Student: The target is a glyoxalase from Lactobacillales: MKKTEIAIFLTLNGKANEAIEFYQTLFNGDLLFKITNKEFKERMNPTIEIPKEEEAFISHSILMIGNLQLQIADNPVYPSMTFVEGTTMSFSVLTKNIGEAQTLYEDIVAYKDTVILQEPTTNEFADFYAIVKDPYGVIIQLTNEREADPSKKGNQ

The starting nanobody, numbered sequentially along its chain, is: QVQLVESGGGLVQAGGSLRLSCAASGYIRYFIAMGWYRQAPGKERELVAGIDGIYGKKYYADSVKGRFTISRDNAKNTVYLQMNSLKPEDTAVYYCAALAVDDEIETYWGQGTQVTVSS

Folding the sequences together gives this model.
Amino acid sequence: MKKTEIAIFLTLNGKANEAIEFYQTLFNGDLLFKITNKEFKERMNPTIEIPKEEEAFISHSILMIGNLQLQIADNPVYPSMTFVEGTTMSFSVLTKNIGEAQTLYEDIVAYKDTVILQEPTTNEFADFYAIVKDPYGVIIQLTNEREADPSKKGNQ
Amino acid sequence: QVQLVESGGGLVQAGGSLRLSCAASGYIRYFIAMGWYRQAPGKERELVAGIDGIYGKKYYADSVKGRFTISRDNAKNTVYLQMNSLKPEDTAVYYCAALAVDDEIETYWGQGTQVTVSS
Repeated sequence: MKKTEIAIFLTLNGKANEAIEFYQTLFNGDLLFKITNKEFKERMNPTIEIPKEEEAFISHSILMIGNLQLQIADNPVYPSMTFVEGTTMSFSVLTKNIGEAQTLYEDIVAYKDTVILQEPTTNEFADFYAIVKDPYGVIIQLTNEREADPSKKGNQ
Repeated sequence: QVQLVESGGGLVQAGGSLRLSCAASGYIRYFIAMGWYRQAPGKERELVAGIDGIYGKKYYADSVKGRFTISRDNAKNTVYLQMNSLKPEDTAVYYCAALAVDDEIETYWGQGTQVTVSS
């Protein structure tokens, strides 16, 4: 029996192709496919009307980041709602080591439109913790969790 | 090997109904869309109806809107075409189509099923 899975769907307003490249490079993702509005019309759905300026917009794409399915597209699935950037959801990026977290942070903040919400710091749970809003409006929490100190372990 | 297998075609009188099924089998990483096309003698193959695998959005050729309904079994890669109020002009070979990803984006076609609508 197939189990229920969750994927993340990013609806972007014309920036999906750039965002796909950004996340693919940043997270070493595996792009399963991307297809433009024009290609989808020509290959499967000739009934759609596409403004000339939207022909290159991404109709469908799936980027795999490890086991996570990230779906990215420019076509709104909520036509009665205005696109807005929000704070309700964020990516929680759990890195294998501090070096990876630092590299990811530096790569993201090198983009002009990145907003730093929390510069790299330590906290109760992490040796590296930073929060940025990336150029596509996604809030990213970069974390390298502190490994428990073996000398302070309780009785085993 | 990906295979699309149609069923449900046949001979029906005008005003009647038929239901076509298309089952997909074999290894596919992702289905982008599935649907139905038809080809009448002497004509080019044309869209009948489709369903978007990501958004679930259904779409229809103008000539069949209100008469045909596409649906998908959420548990399987099977798509159905309910054809009501059939007209002689609907006579054609009906092909199931899938736009899907194996290693690359490819279009897969079934072998077709004949639908004949008599006066």

Tutor: Every structure and outcome here is a computed prediction, not a laboratory measurement.

Student: The first trial is D52Y/Y55V/L99Q. In CDR2, D52 hydrogen-bonds to target H60, and Y55 contacts target F9, H60, V77 and the S59 backbone. CDR3's L99 meets target F40, R43 and M44. Is affinity gained or lost?

Tutor: Predicted affinity falls sharply. No reliable binding arrangement emerges, so the cause is unclear, though burying polar glutamine in place of leucine could be costly.

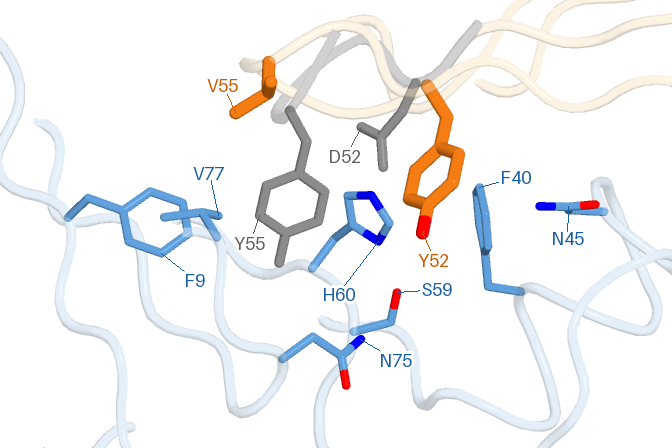
Y55V and D52Y overlaid on the earlier pose near target F9 and H60, with old side chains gray, new ones orange and target residues blue. Throughout, dashed lines are the polar contacts of just the one model drawn; the discussion ignores those that don't recur across predictions.

Student: Next is I32L/I54F/Y55N. CDR1's I32 touches target F33 and F40, and CDR2's I54 touches target F33 and H60. Is it better, worse or the same as the baseline, still our starting design?

Tutor: Worse, as predicted. Binder L32 keeps only target F33, F54 keeps only target H60, and N55 finds no lasting partner. Thinner coverage of the aromatic surface may explain it.

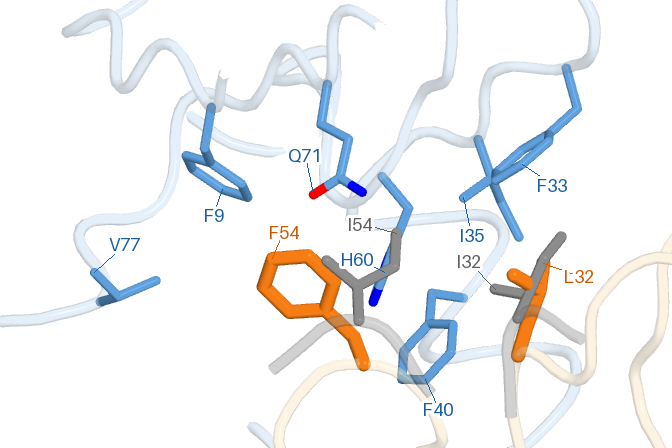
I54F and I32L near target F33, F40 and H60.

Student: With I32L/I54F/I105L, where CDR3's I105 lies against target F33 and I35, is binding tightened or loosened?

Tutor: Seemingly neither, in the prediction. L105 and F54 preserve their predecessors' contacts, which may make these hydrophobic swaps tolerable, although D52 loses its bond to target H60.

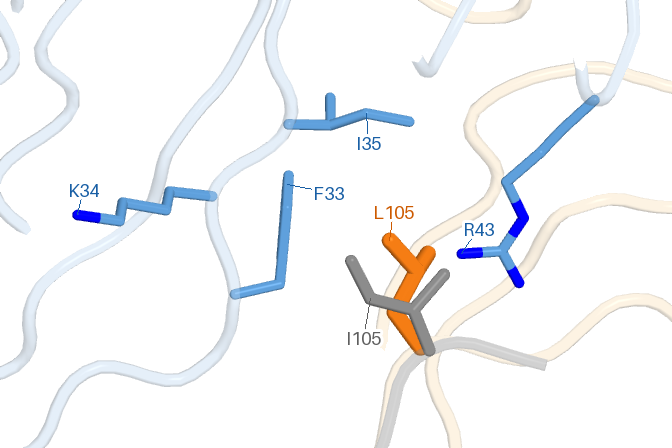
I105L beside target F33 and I35.

Student: Is I32L/I54F alone, replacing those two isoleucines on target F33, likely to gain or lose affinity?

Tutor: It is predicted to lose affinity. Binder L32 trades target F40 for I35, while F54 leaves target F33. Comparison with the previous trial suggests I105L helps in this combination.

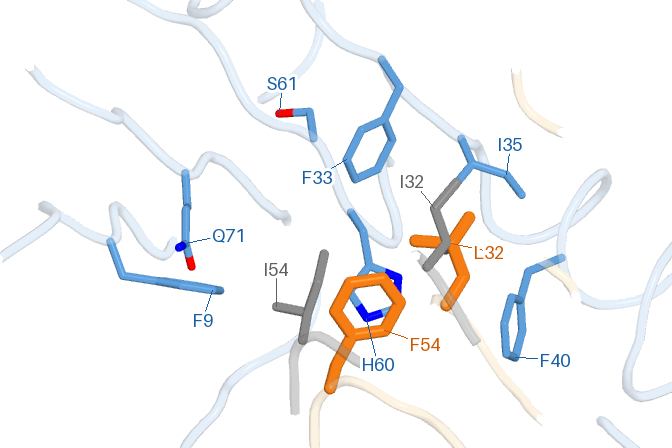
I54F and I32L near target F33, I35 and H60.

Student: What does Y55D/I105F/E106D do to affinity? It replaces the tyrosine on target F9 and H60, the isoleucine on target F33 and I35, and a CDR3 glutamate grazing target R43.

Tutor: Predicted affinity is roughly conserved. D55 disengages, F105 retains the hydrophobic contacts, and D106 forms a salt bridge with target R43, perhaps offsetting the lost tyrosine.

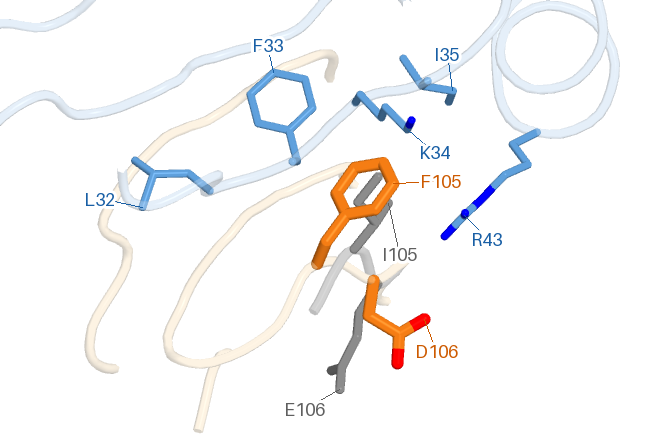
I105F and E106D near target F33, I35 and R43.

Student: How does I32L/Y59L/V101I compare? CDR2's Y59 rests on target M44 and N45, while I32 and CDR3's V101 share target F33.

Tutor: It is predicted to be worse. Binder L32 and I101 still reach target F33, but L59 shifts to target I48, and framework L47 leaves target P46. The grip on that loop may suffer.

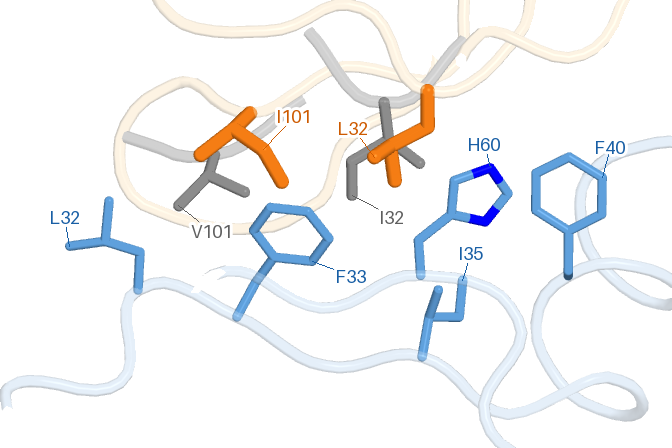
I32L and V101I around target F33.

Student: CDR1's R29 forms a salt bridge with target D30. Does R29F/I32W/Y59D, which also changes the contacts with target F40 and M44, tighten or loosen binding?

Tutor: Modelled binding loosens greatly, with no trustworthy pose to explain why. Tryptophan could crowd the interface, and aspartate is a poor partner for methionine.

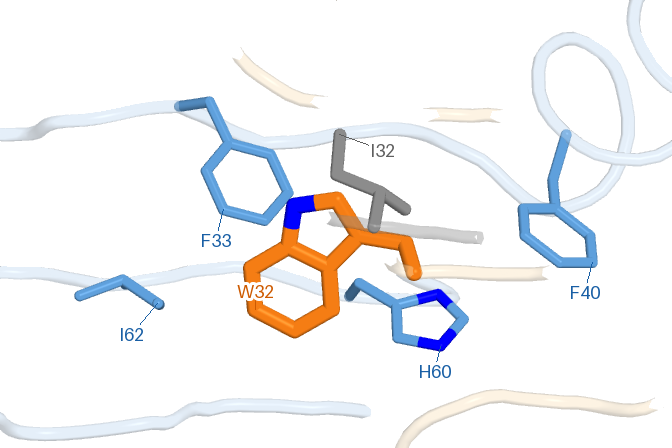
I32W near target F33, F40 and H60.

Student: Assess I54F/I105L/T107N. Both isoleucines touch target F33, and CDR3's T107 only brushes target R43.

Tutor: It is expected to gain affinity and becomes the baseline. F54 meets target F9 and H60, L105 meets target I35 and R43, and N107 hydrogen-bonds to R43, including its backbone. The amide plausibly adds an anchor, though its contribution is not isolated.

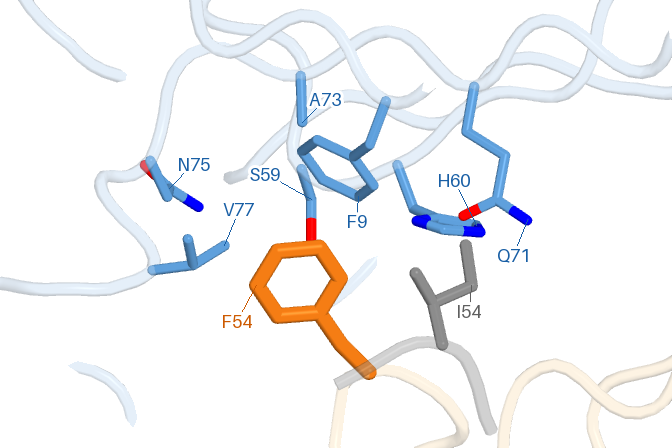
I54F beside target F9 and H60.

Student: Does F54Y/L99V gain or lose affinity? F54 sits on target F9 and H60, and L99 spans target F40, R43 and M44.

Tutor: It loses predicted affinity. Y54 adds a hydrogen bond to target Q71, but the shorter V99 no longer reaches target F40, and Y59 loses its bond to the target's M44 backbone. Those losses may outweigh the addition.

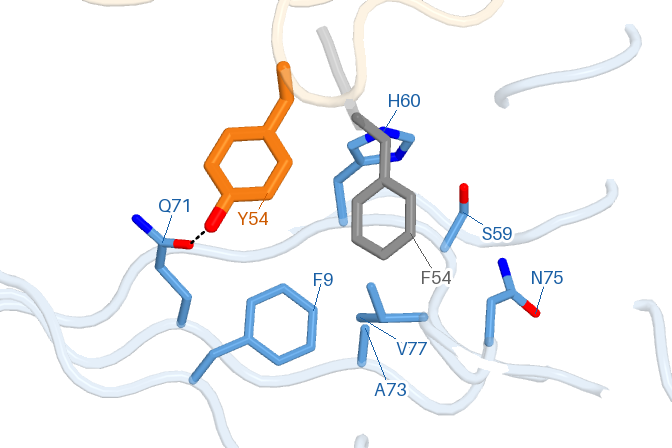
F54Y near target F9, H60 and Q71.

Student: Is R29N/Y59I/N107R better, worse or the same? Here R29 touches target L32, Y59 holds target M44 and N45, and N107 bonds to target R43.

Tutor: Far worse, by prediction. N29 disengages, and I59 only skims the loop, lacking tyrosine's hydroxyl for bonding to M44. R107 keeps a backbone bond to target R43 but brings like charges together, another possible cost.

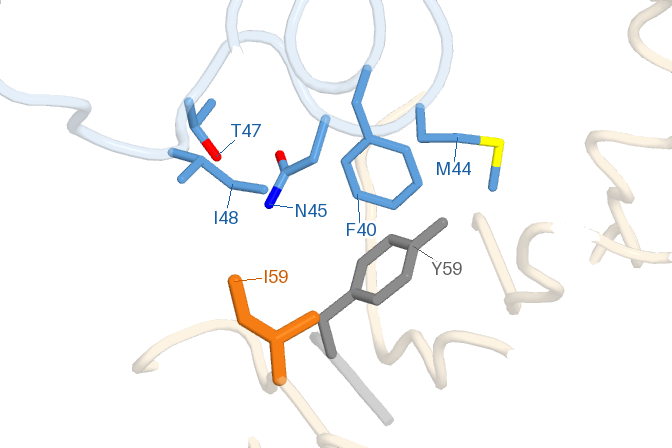
Y59I near target M44, N45 and I48.

Student: Does F54A/L105I tighten or loosen binding? It removes the ring on target F9 and H60 and changes the leucine on target I35 and R43.

Tutor: Neither, by the look of the model, so the baseline stays. A54 makes little contact, but I105 adds target F33 and a backbone hydrogen bond to R43, possibly compensating.

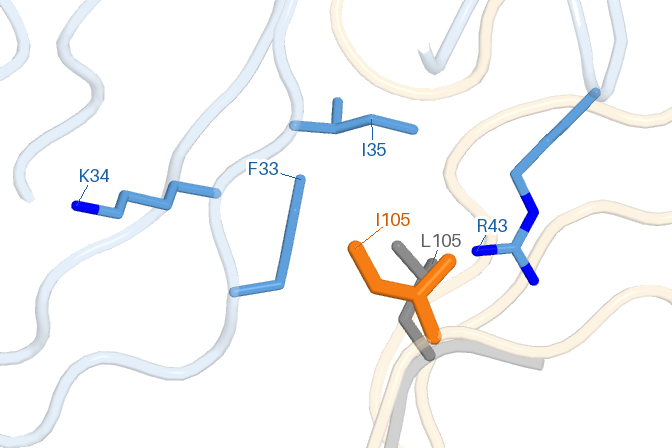
L105I beside target F33, I35 and R43.

Student: Is I32L/G56N likely to gain or lose affinity? I32 touches target F33 and F40, while CDR2's G56 has no regular partner.

Tutor: A gain is predicted, and both mutations carry forward. Binder L32 now keeps target F33 and F40 while adding H60, and F54 reaches target I62. Earlier I32L variants gave up F40, so context seems to matter. N56 stays unengaged but might influence loop shape.

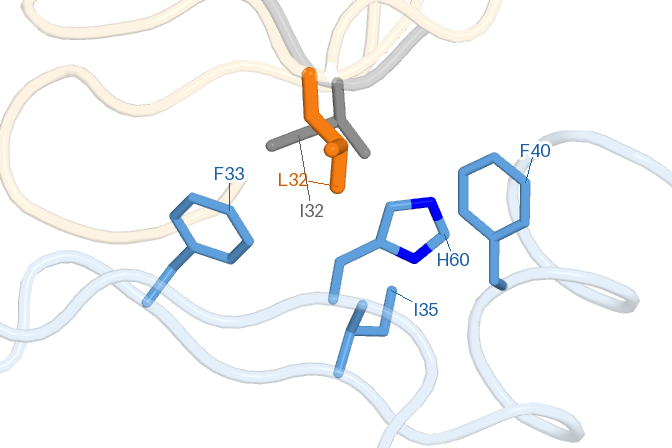
I32L among target F33, F40 and H60.

Student: What happens to affinity with F31V/G53V/E106L? F31 in CDR1 and G53 in CDR2 make no persistent contact, and E106 grazes target R43.

Tutor: Predicted affinity rises, making this the baseline. Neither valine engages the target, and L106 still only grazes R43. F54 gains target F33, hinting at an indirect effect, but the contacts do not really explain the improvement.

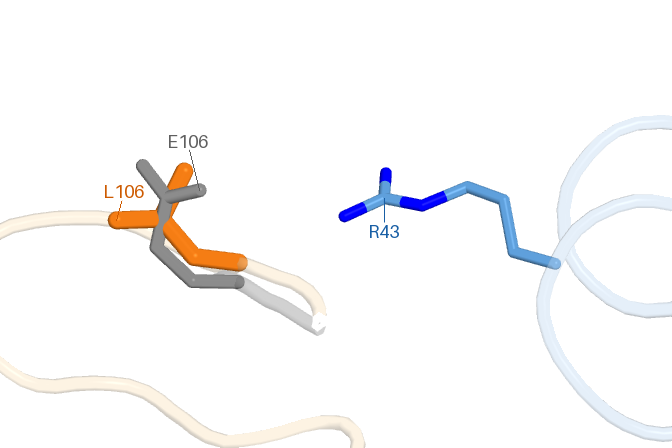
E106L near target R43.

Student: How does V53R/F54A/Y55P compare? V53 is unengaged, F54 now covers target F9, F33, H60, I62 and Q71, and Y55 meets target F9, H60 and the S59 backbone.

Tutor: It is predicted to be far worse. A54 just skims target H60, R53 and P55 find no partner, and D52 loses its bond to H60. Removing both rings probably strips this patch, and proline may distort the loop.

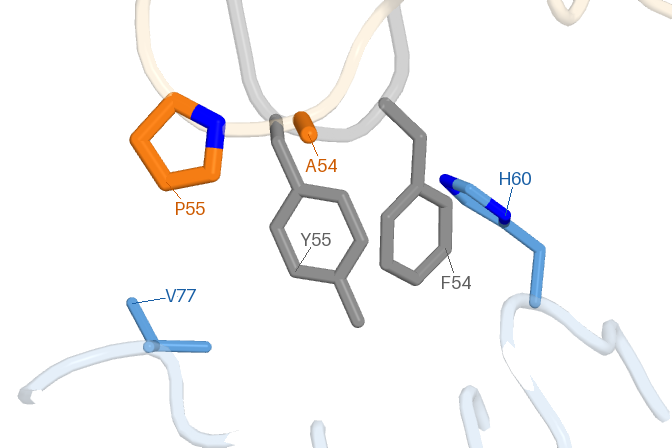
F54A and Y55P near target H60 and V77, with the old binder overlaid on the new pose.

Student: With Y30S/D52E, is binding tightened or loosened? CDR1's Y30 lies on target F33 and I62, and D52 touches target F40 and bonds to H60.

Tutor: Greatly loosened, in the model. S30 disengages, E52 bonds to target N45 instead of H60, and F54 loses target F33 and I62. Serine seems too small, and glutamate may be too long despite its matching charge.

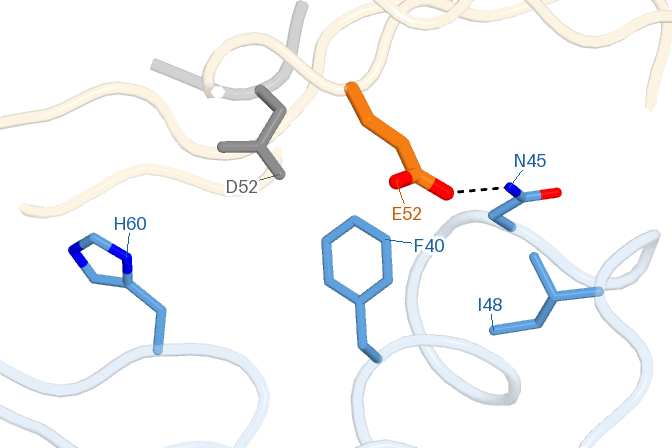
D52E near target F40, N45 and H60.

Student: Assess F54T/Y55R/L106V, which replaces both rings on target F9 and H60 and the leucine brushing target R43.

Tutor: A large affinity loss is expected. T54 bonds to target H60, R55 to the target's S59 backbone, and V106 stays peripheral. Neither T54 nor R55 covers target F9, so hydrogen bonds apparently cannot replace the aromatic packing.

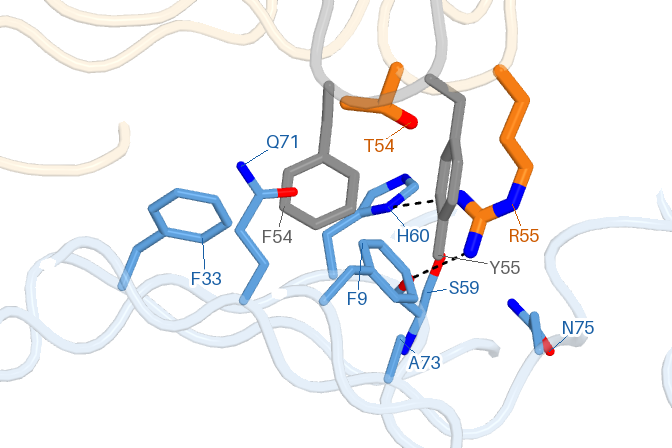
F54T and Y55R near target F9, S59 and H60.

Student: Does L32I/F54A/N107T gain or lose affinity? Binder L32 touches target F33, F40 and H60, F54 covers the patch around target F9, and N107 bonds to target R43.

Tutor: It loses predicted affinity. I32 misses target F40, A54 scarcely reaches target H60, and T107 forfeits the bonds to R43. Losses at separate sites probably add up.

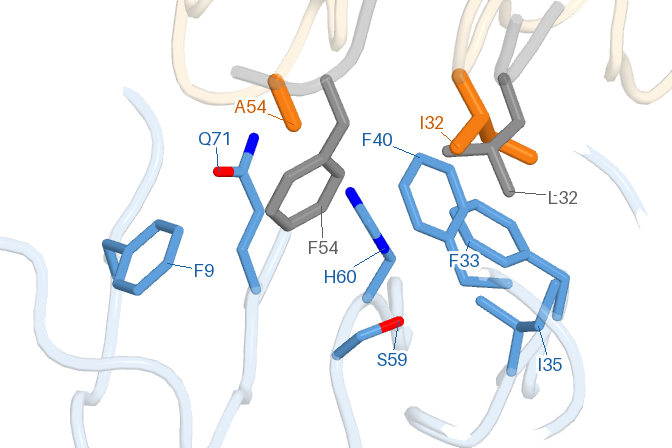
F54A and L32I near target F9, F40 and H60.

Student: Which design is best overall?

Tutor: The one carrying F31V/I32L/G53V/I54F/G56N/I105L/E106L/T107N, predicted with a confident interface to bind far better than the start: QVQLVESGGGLVQAGGSLRLSCAASGYIRYVLAMGWYRQAPGKERELVAGIDVFYNKKYYADSVKGRFTISRDNAKNTVYLQMNSLKPEDTAVYYCAALAVDDELLNYWGQGTQVTVSS

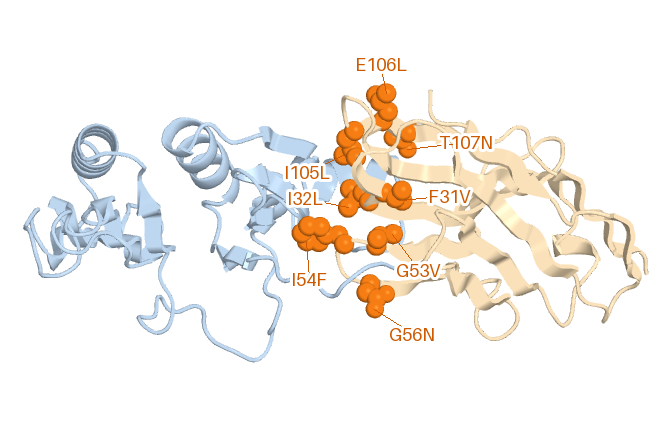
The final complex, with the target pale blue, the binder pale orange and mutated side chains as orange spheres.

Student: What does this target want from a binder?

Tutor: The predictions favor hydrophobic coverage of target F9, F33, I35, F40, M44 and I62. On the binder, that means aromatics at 30, 54 and 55, leucine at 32 and 99, and leucine or a similar hydrophobe at 105.

They also favor well-placed polar anchors: binder D52 to target H60, binder Y59 and framework Y37 to the target's M44 backbone, and binder N107 to target R43. Binder R29 can pair with target D30, though that bridge comes and goes.

Avoid removing both rings at 54 and 55, although losing either is sometimes tolerated alongside other changes. Variants that replace Y30, D52, Y59 or L99 all fare worse in the predictions, but those mutations always come with others, so the individual assignments remain inferences.